# Side-chain requirements of a minibinder against an acyl-CoA thioesterase

## The sequences and the site

The target was an acyl-CoA thioesterase from Alphaproteobacteria, or possibly one domain of it: MGEDAFIWRRRVGFGDCDPARIAYTGKIPDFALEAIDAFWEDLLDGTNWFRMNVDLGIGCPFVHMEMDFKAPITPRTPLFCHVEPARLGTTSITFRVTGVQEERTCFVASFVAVFVREGELKKIPVPEHIRAALRGRFAHLRET

The starting design was a 64-residue minibinder: MSKYNERVFKYAKRRFIRLARKFMKVLEEAFKRGGEITPEEAIKITFYARRLAETAEEMEDLLR

Structure prediction before any mutation:
Amino acid sequence: MGEDAFIWRRRVGFGDCDPARIAYTGKIPDFALEAIDAFWEDLLDGTNWFRMNVDLGIGCPFVHMEMDFKAPITPRTPLFCHVEPARLGTTSITFRVTGVQEERTCFVASFVAVFVREGELKKIPVPEHIRAALRGRFAHLRET
Amino acid sequence: MSKYNERVFKYAKRRFIRLARKFMKVLEEAFKRGGEITPEEAIKITFYARRLAETAEEMEDLLR
């Protein structure tokens, strides 16, 4: 986990867990998606992805998700989600998200999102201000 | 404290300081203009304040 990685803390409550006090498998992708949303907000100085959709007519839907479940997530300690852009294409971004409790990796995930014109779902290039912000934060970002 | 928790704590502290500097800067610039806050500045102020509180909670949790 590099120094450039964004780290987002999520408290895990009993409402996230089954009676055995292990987070529901179906809830775990939500943890990763929340972390990606927090990443955007941090990168854009408080402008989250929802505001960009509303103000600029730009959407960023996910088109691919992979997740490996390594260990159960419990409510005893916070979950730390490490978010980093793994790849930046012409119209797409790939996020790697790793969920950790203490020193235990609980999941590793990859999410691919594409930039589209809202309403038409037509792919557009990554907006230049977003590309610039990513380059400024992640010096070794793989661009294709 | 575990090595992982020490690493996360160091990250949280750096983030807290960075956010605190940004928060102070936005307030200082507004005060130079007589204290009026633009809508864009209000968004940033809200974000910085919320994230500072969250980051302080992270540091508190890690010190337990």

The site spanned strands, loops and a helical surface of the target. The binder's first helix lay against target Phe6 and Ile7 and a patch around Phe80, His82 and Val100. Its second helix faced the target's acidic Glu41, Asp42 and Asp45 and continued towards the basic Arg9 and Arg11.

All structures and effects on binding were computational predictions, not measurements. Each round made replacements in the binder and was judged against the working design, the best obtained up to that point.

## The charged face of the second helix

In round 1, p.Arg51Lys left predicted binding essentially unaffected. Lysine kept the salt bridge that arginine had made with target Glu41, suggesting that either positive side chain could serve in this setting. The starting design was retained.

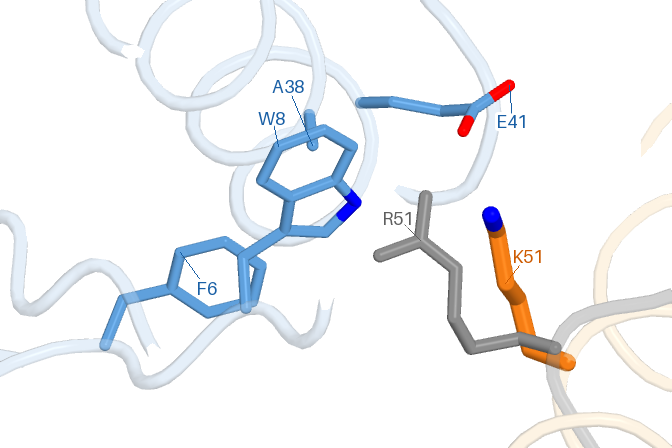
Binder p.Arg51Lys near target Trp8 and Glu41, with the old side chain gray, the new one orange and target residues blue. Each close-up shows one of several predicted models, with close polar atoms joined by dashes; the text goes by what most predictions agree on, which may be fewer bonds.

Round 2 tested p.Arg7Lys + p.Glu54Lys + p.Leu62Val, which was predicted to be far looser than the working design. The original residues had only grazed the target, at Met1 and Gly2, Arg9, and Phe80, respectively. The variant could not be placed reliably on the target, so contacts could not explain the decline.

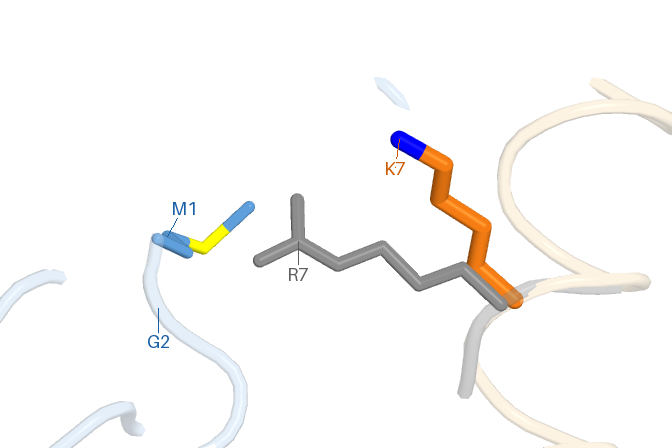
Binder p.Arg7Lys near target Met1 and Gly2, with the variant superimposed on the earlier design's pose.

When p.Ile43Val + p.Arg51Gln + p.Glu58Arg was introduced in round 3, predicted affinity fell sharply. Val43 lost isoleucine's packing against target Arg51, and neutral Gln51 lost the salt bridge to target Glu41. Arg58 still lay against target Arg9, but now brought like charges together. Any of these changes could have contributed.

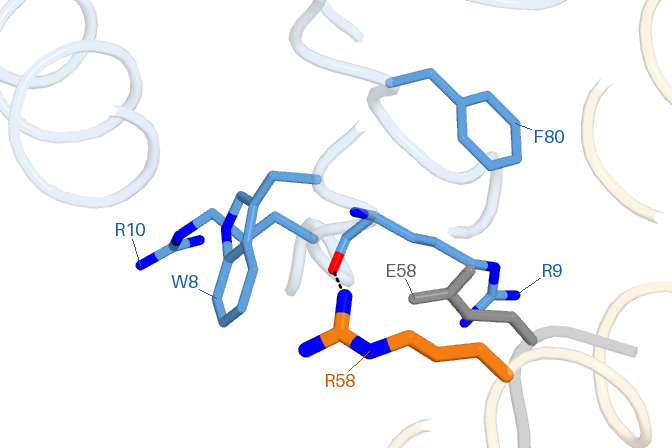
Binder p.Glu58Arg beside target Arg9, Arg10 and Phe80.

After p.Glu58Asp in round 4, the binder was predicted to hold the target more tightly. Glutamate had only packed against target Arg9, whereas aspartate also formed a salt bridge with it, presumably because the shorter side chain placed its carboxylate better. Binder Glu57 gained a salt bridge to target Arg11, and binder Arg7 a hydrogen bond to the backbone of target Gly2. This variant became the working design.

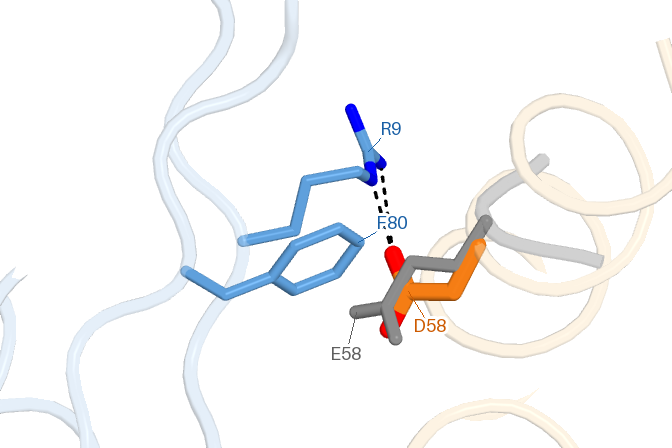
Binder p.Glu58Asp beside target Arg9 and Phe80.

## The first helix and neighbouring positions

The p.Arg15Gln variant of round 5 was expected to bind about as well as the working design. Arginine had hydrogen-bonded to the backbone of target Ile7, while glutamine found no lasting partner. Binder Arg51 also lost contact with target Trp8 and Glu41. These interactions appeared dispensable here, and the working design stood.

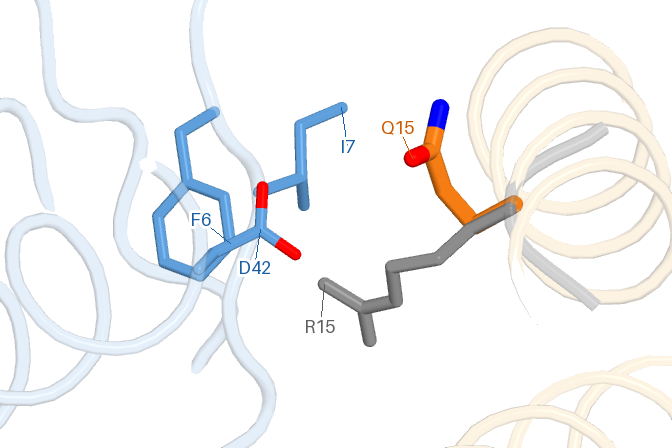
Binder p.Arg15Gln near target Phe6, Ile7 and Asp42.

For p.Arg7Pro + p.Tyr11Ile + p.Tyr48Phe, the prediction in round 6 was much poorer binding. Pro7 gave up the hydrogen bond to target Gly2 and may have strained the helix. Ile11 still touched target Ile7 but lost tyrosine's hydrogen bond to that residue's backbone and its packing against target Phe6. Phe48 stayed against target Asp45, without the hydroxyl that had bonded to it. The individual costs could not be separated.

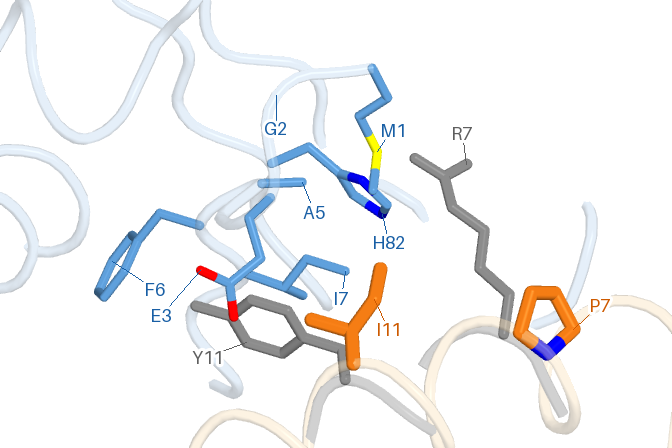
Binder p.Tyr11Ile and p.Arg7Pro near target Gly2, Phe6 and Ile7.

Round 7 examined p.Tyr11Thr alone, which was modelled as looser than the working design. Threonine retained packing against target Ile7, but neither the backbone hydrogen bond nor the contact with target Phe6. Binder Tyr4 also lost target Phe80. A hydroxyl on a short side chain apparently could not replace tyrosine's ring and reach.

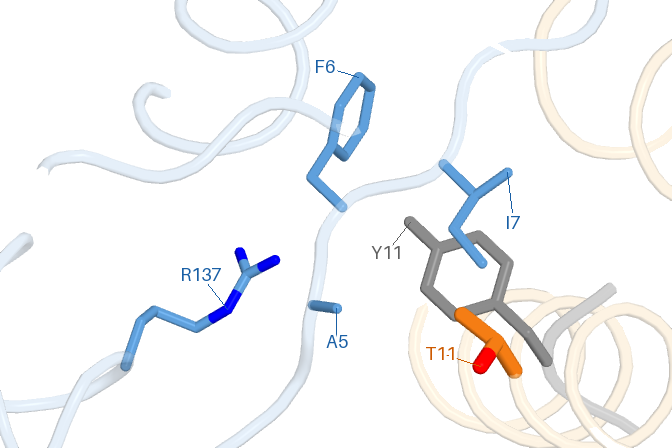
Binder p.Tyr11Thr beside target Phe6 and Ile7.

With p.Tyr4Arg in round 8, modelled affinity dropped steeply. Tyrosine had packed against target Phe80, His82, Val100, Glu102 and Glu103 and hydrogen-bonded to His82. Arginine kept only Val100 and Glu103, adding hydrogen bonds to target Thr105 and the Glu103 backbone. These seemed a poor exchange for a ring seated against the target's aromatic side chains.

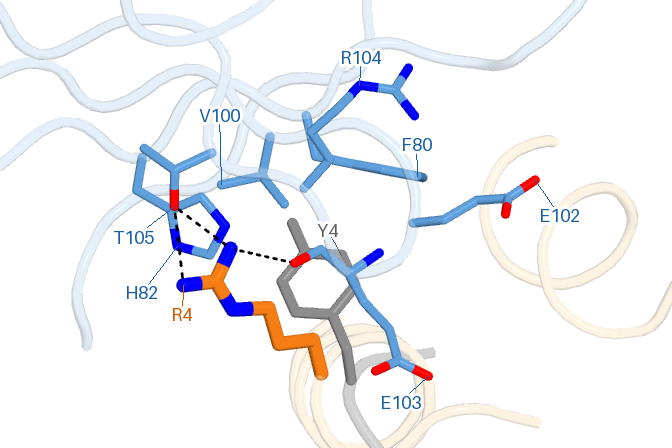
Binder p.Tyr4Arg among target Phe80, His82, Val100, Glu103 and Thr105.

After p.Ala20Gly in round 9, the predicted hold on the target was about as tight as before. Neither residue made sustained target contact from this first-helix position. Glycine generally destabilizes helices, but no penalty was evident, and the replacement was not kept.

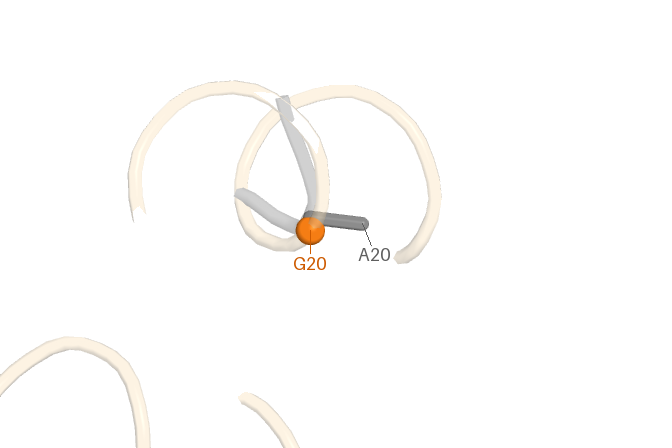
Binder p.Ala20Gly, with no target residue close enough to be drawn.

In round 10, the p.Pro39Gln variant was expected to match the working design. Neither proline nor glutamine engaged the target from this position early in the second helix, which probably explained the tolerance. Proline was retained.

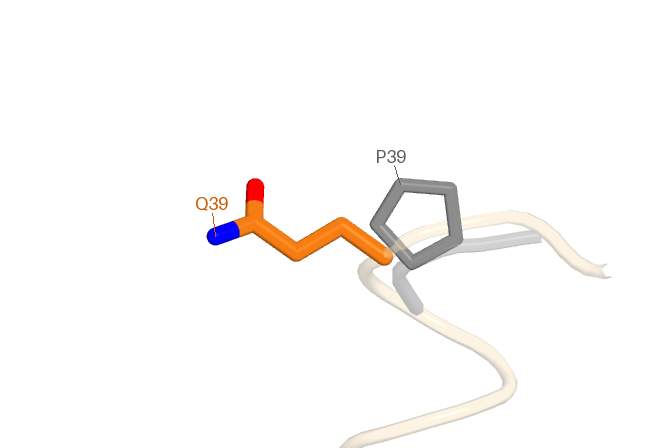
Binder p.Pro39Gln, with no target residue near enough to appear.

Round 11 tried p.Arg15Leu, and computed binding was again little changed. Leucine could not make arginine's hydrogen bond to the target Ile7 backbone and only brushed target Asp42. Binder Arg51 lost its salt bridges to target Glu41 and Asp42. As with glutamine, position 15 seemed not to need a charge, and the working design remained in place.

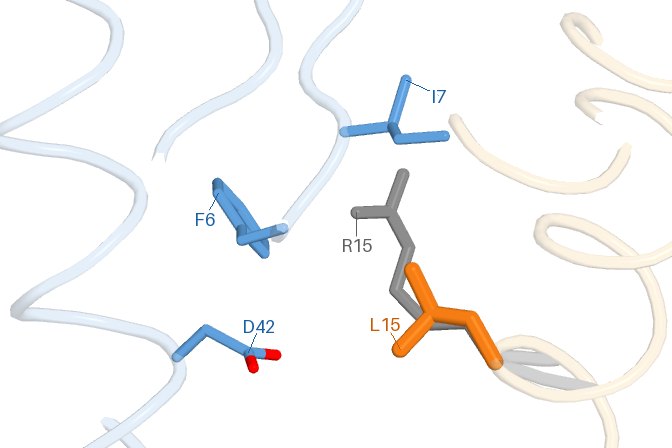
Binder p.Arg15Leu near target Phe6, Ile7 and Asp42.

## Aromatic contacts on both helices

The replacement in round 12, p.Phe47Leu, gave a variant predicted to be far looser than the working design. Phenylalanine had lain across target Glu41, Asp45 and Gly46, whereas leucine made only a glancing contact with Gly46. Glycine leaves the backbone exposed, and a broad, flat ring probably covered this surface in a way that a branched aliphatic group could not.

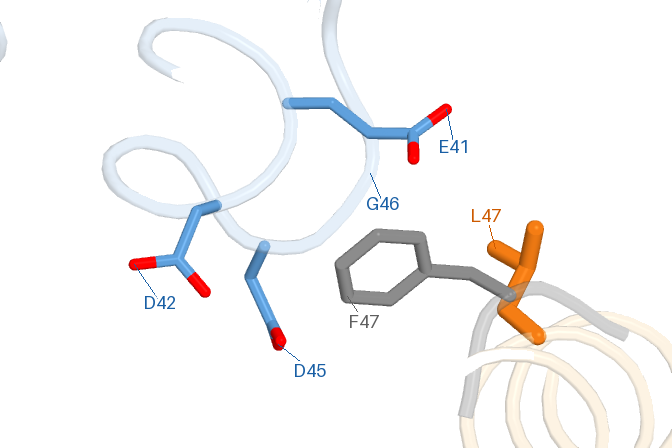
Binder p.Phe47Leu beside target Glu41, Asp42, Asp45 and Gly46.

When p.Tyr11Thr + p.Ile43Asp + p.Tyr48Phe entered the binder in round 13, predicted affinity fell substantially. Thr11 again lost target Phe6 and the bond to the Ile7 backbone, and Phe48 packed against target Asp45 without a hydrogen bond. Asp43 replaced light contacts at target Gly46 and Arg51 with a salt bridge to the latter. The decline exceeded that for Thr11 alone, suggesting a further cost from one or both companions.

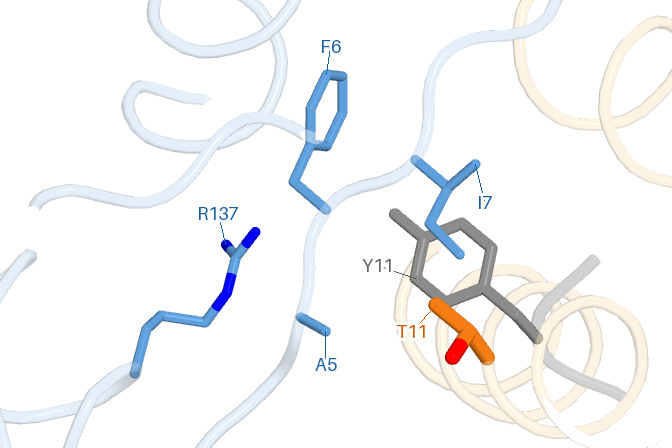
Binder p.Tyr11Thr near target Ala5, Phe6 and Ile7.

After p.Tyr4Ile in round 14, the binder was predicted to hold on far more loosely. Of tyrosine's partners, isoleucine retained only target Glu103, losing both the hydrogen bond to His82 and the packing on Phe80, His82 and Val100. Together with round 8, this implied that neither hydrophobicity nor length alone could substitute for tyrosine.

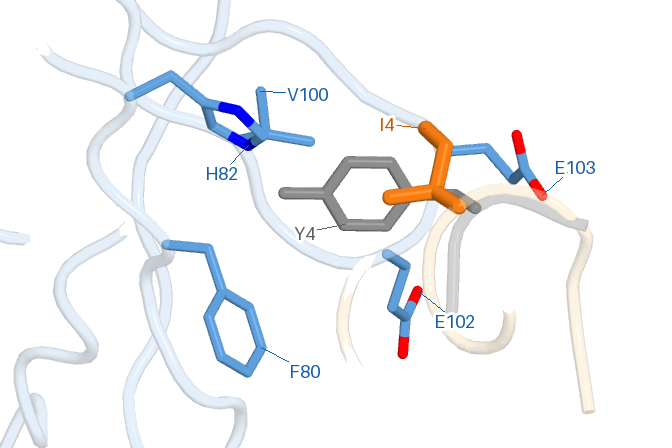
Binder p.Tyr4Ile among target Phe80, His82, Val100 and Glu103.

The p.Ser2Leu + p.Tyr11Met + p.Arg64Lys variant of round 15 was predicted to bind less avidly than the working design. Leu2 lost serine's contact with target Glu103, while terminal position 64 had no stable partner before or after. Met11 packed against target Ala5 and Ile7 but lost Phe6 and the backbone hydrogen bond. This fitted a preference for Tyr11, although methionine was not tested alone.

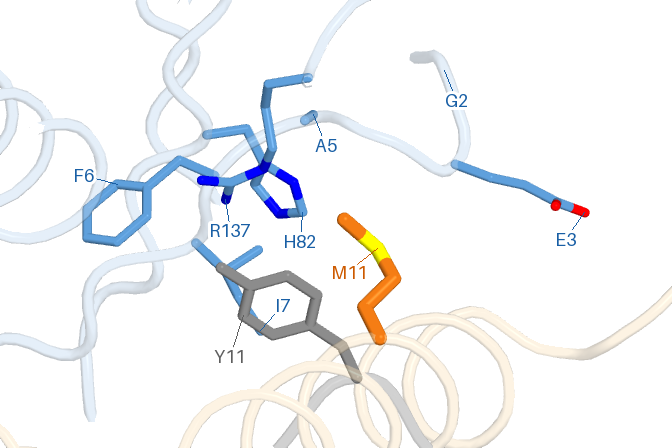
Binder p.Tyr11Met beside target Ala5, Phe6 and Ile7.

## Along the length of the second helix

Round 16 returned to p.Arg51Lys, now alongside Asp58, and the prediction was poorer binding. In this working design, arginine packed against target Trp8 and formed salt bridges with both Glu41 and Asp42, while lysine reached only Glu41. The broader guanidinium group may have had more to offer here than in round 1. However, its contacts had lapsed without evident cost in rounds 5 and 11, so they were at best a partial explanation.

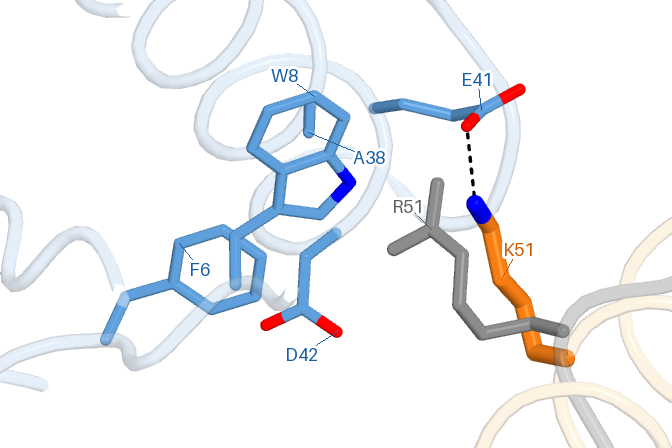
Binder p.Arg51Lys beside target Trp8, Glu41 and Asp42.

On its own in round 17, p.Ile43Asp was computed to be looser than the working design. Aspartate formed a salt bridge with target Arg51, which isoleucine had only grazed, but the binder's own Arg51 lost target Trp8 and Asp42. An exposed ion pair may not have repaid the cost of bringing another negative charge towards a largely acidic surface.

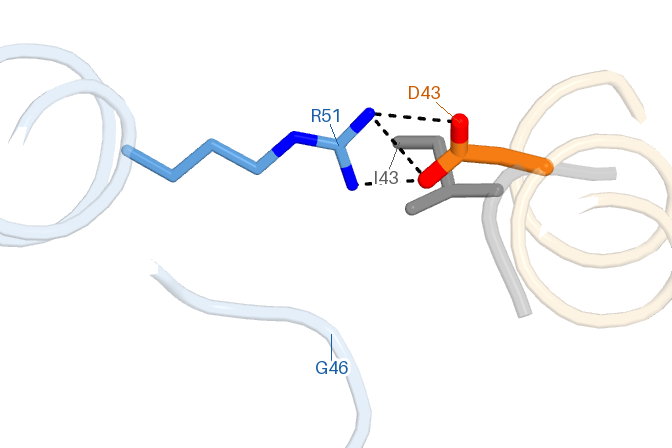
Binder p.Ile43Asp beside target Gly46 and Arg51.

When p.Arg15Gln + p.Tyr48Phe + p.Asp61Ile was introduced in round 18, predicted affinity rose. Gln15 exchanged the bond to the target Ile7 backbone for hydrogen bonds to target Glu3 and Arg137, consistent with an amide's ability both to donate and to accept. Phe48 kept its packing against target Asp45 but lost the hydrogen bond. Ile61 gave up salt bridges to target Arg9 and Arg11 and packed against Arg9, whose long side chain offers a nonpolar surface. Binder Glu57 also gained packing there.

Gln15 alone had been neutral, and the other replacements were never isolated, so the gain could be credited only to the set. All three were carried into the new working design.

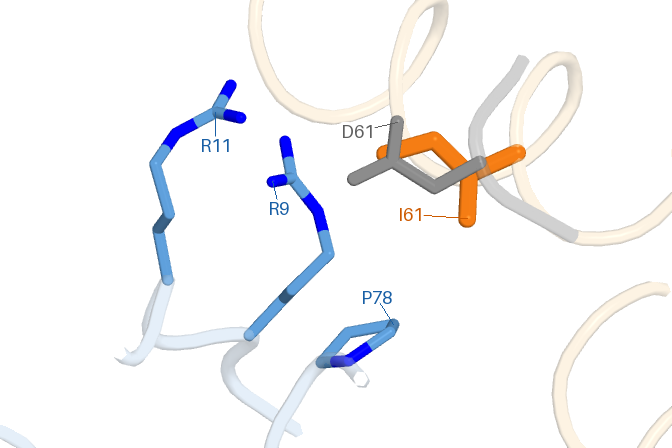
Binder p.Asp61Ile beside target Arg9, Arg11 and Pro78.

After p.Glu40Pro + p.Phe47Tyr + p.Glu54Asp in round 19, the modelled hold on the target was about the same. Pro40 lost faint contacts with target Thr47 and Arg51, and Asp54, like glutamate, only skimmed target Arg9. Tyr47 preserved the ring's packing across target Glu41, Asp42, Asp45 and Gly46 and added hydrogen bonding to Asp42. Keeping the ring probably explained its tolerance, but the set brought no net gain and was not adopted.

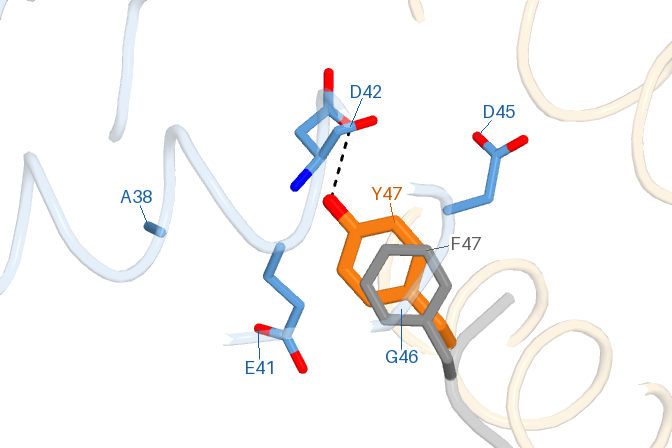
Binder p.Phe47Tyr beside target Glu41, Asp42, Asp45 and Gly46.

## The complete interface

The best design overall came from round 18 and carried p.Arg15Gln + p.Tyr48Phe + p.Glu58Asp + p.Asp61Ile: MSKYNERVFKYAKRQFIRLARKFMKVLEEAFKRGGEITPEEAIKITFFARRLAETAEDMEILLR

Its interface was modelled with confidence, and its predicted binding was far better than that of the starting design.

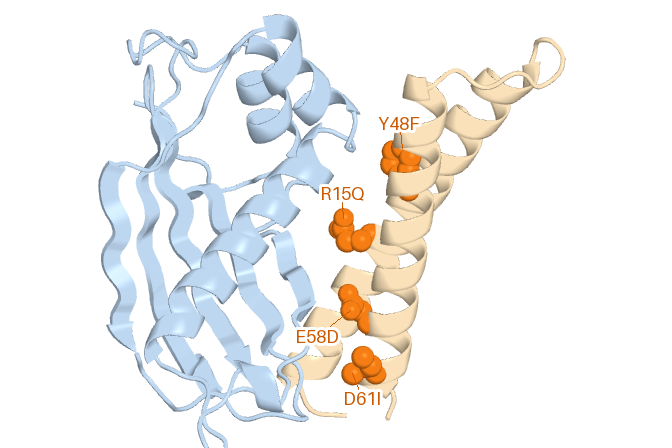
The final complex, with the target pale blue, the binder pale orange and side chains that differ from the start as orange spheres.

The predictions favored an interface carried by aromatic binder residues. Tyr4 suited the target's Phe80, His82 and Val100 patch, and Tyr11 combined packing against target Phe6 and Ile7 with a backbone hydrogen bond. Position 47 called for a ring over target Asp45 and Gly46, either phenylalanine or, apparently, tyrosine.

Around these anchors, the models paired the target's Glu41, Asp42 and Asp45 with binder Arg18, Lys22, Arg50 and Arg51, with arginine the safer choice at 51. At target Arg9 they preferred the short acidic Asp58, and they favored Ile61 together with Gln15 and Phe48. Binder positions 15, 20 and 39 were tolerant of the replacements tried.

The predictions argued against nonaromatic side chains at binder positions 4, 11 and 47, against aspartate at 43 and, less certainly, against a positive charge at 58. A new salt bridge or hydrogen bond was not in itself enough to improve predicted binding, particularly when it came at the expense of a well-seated ring.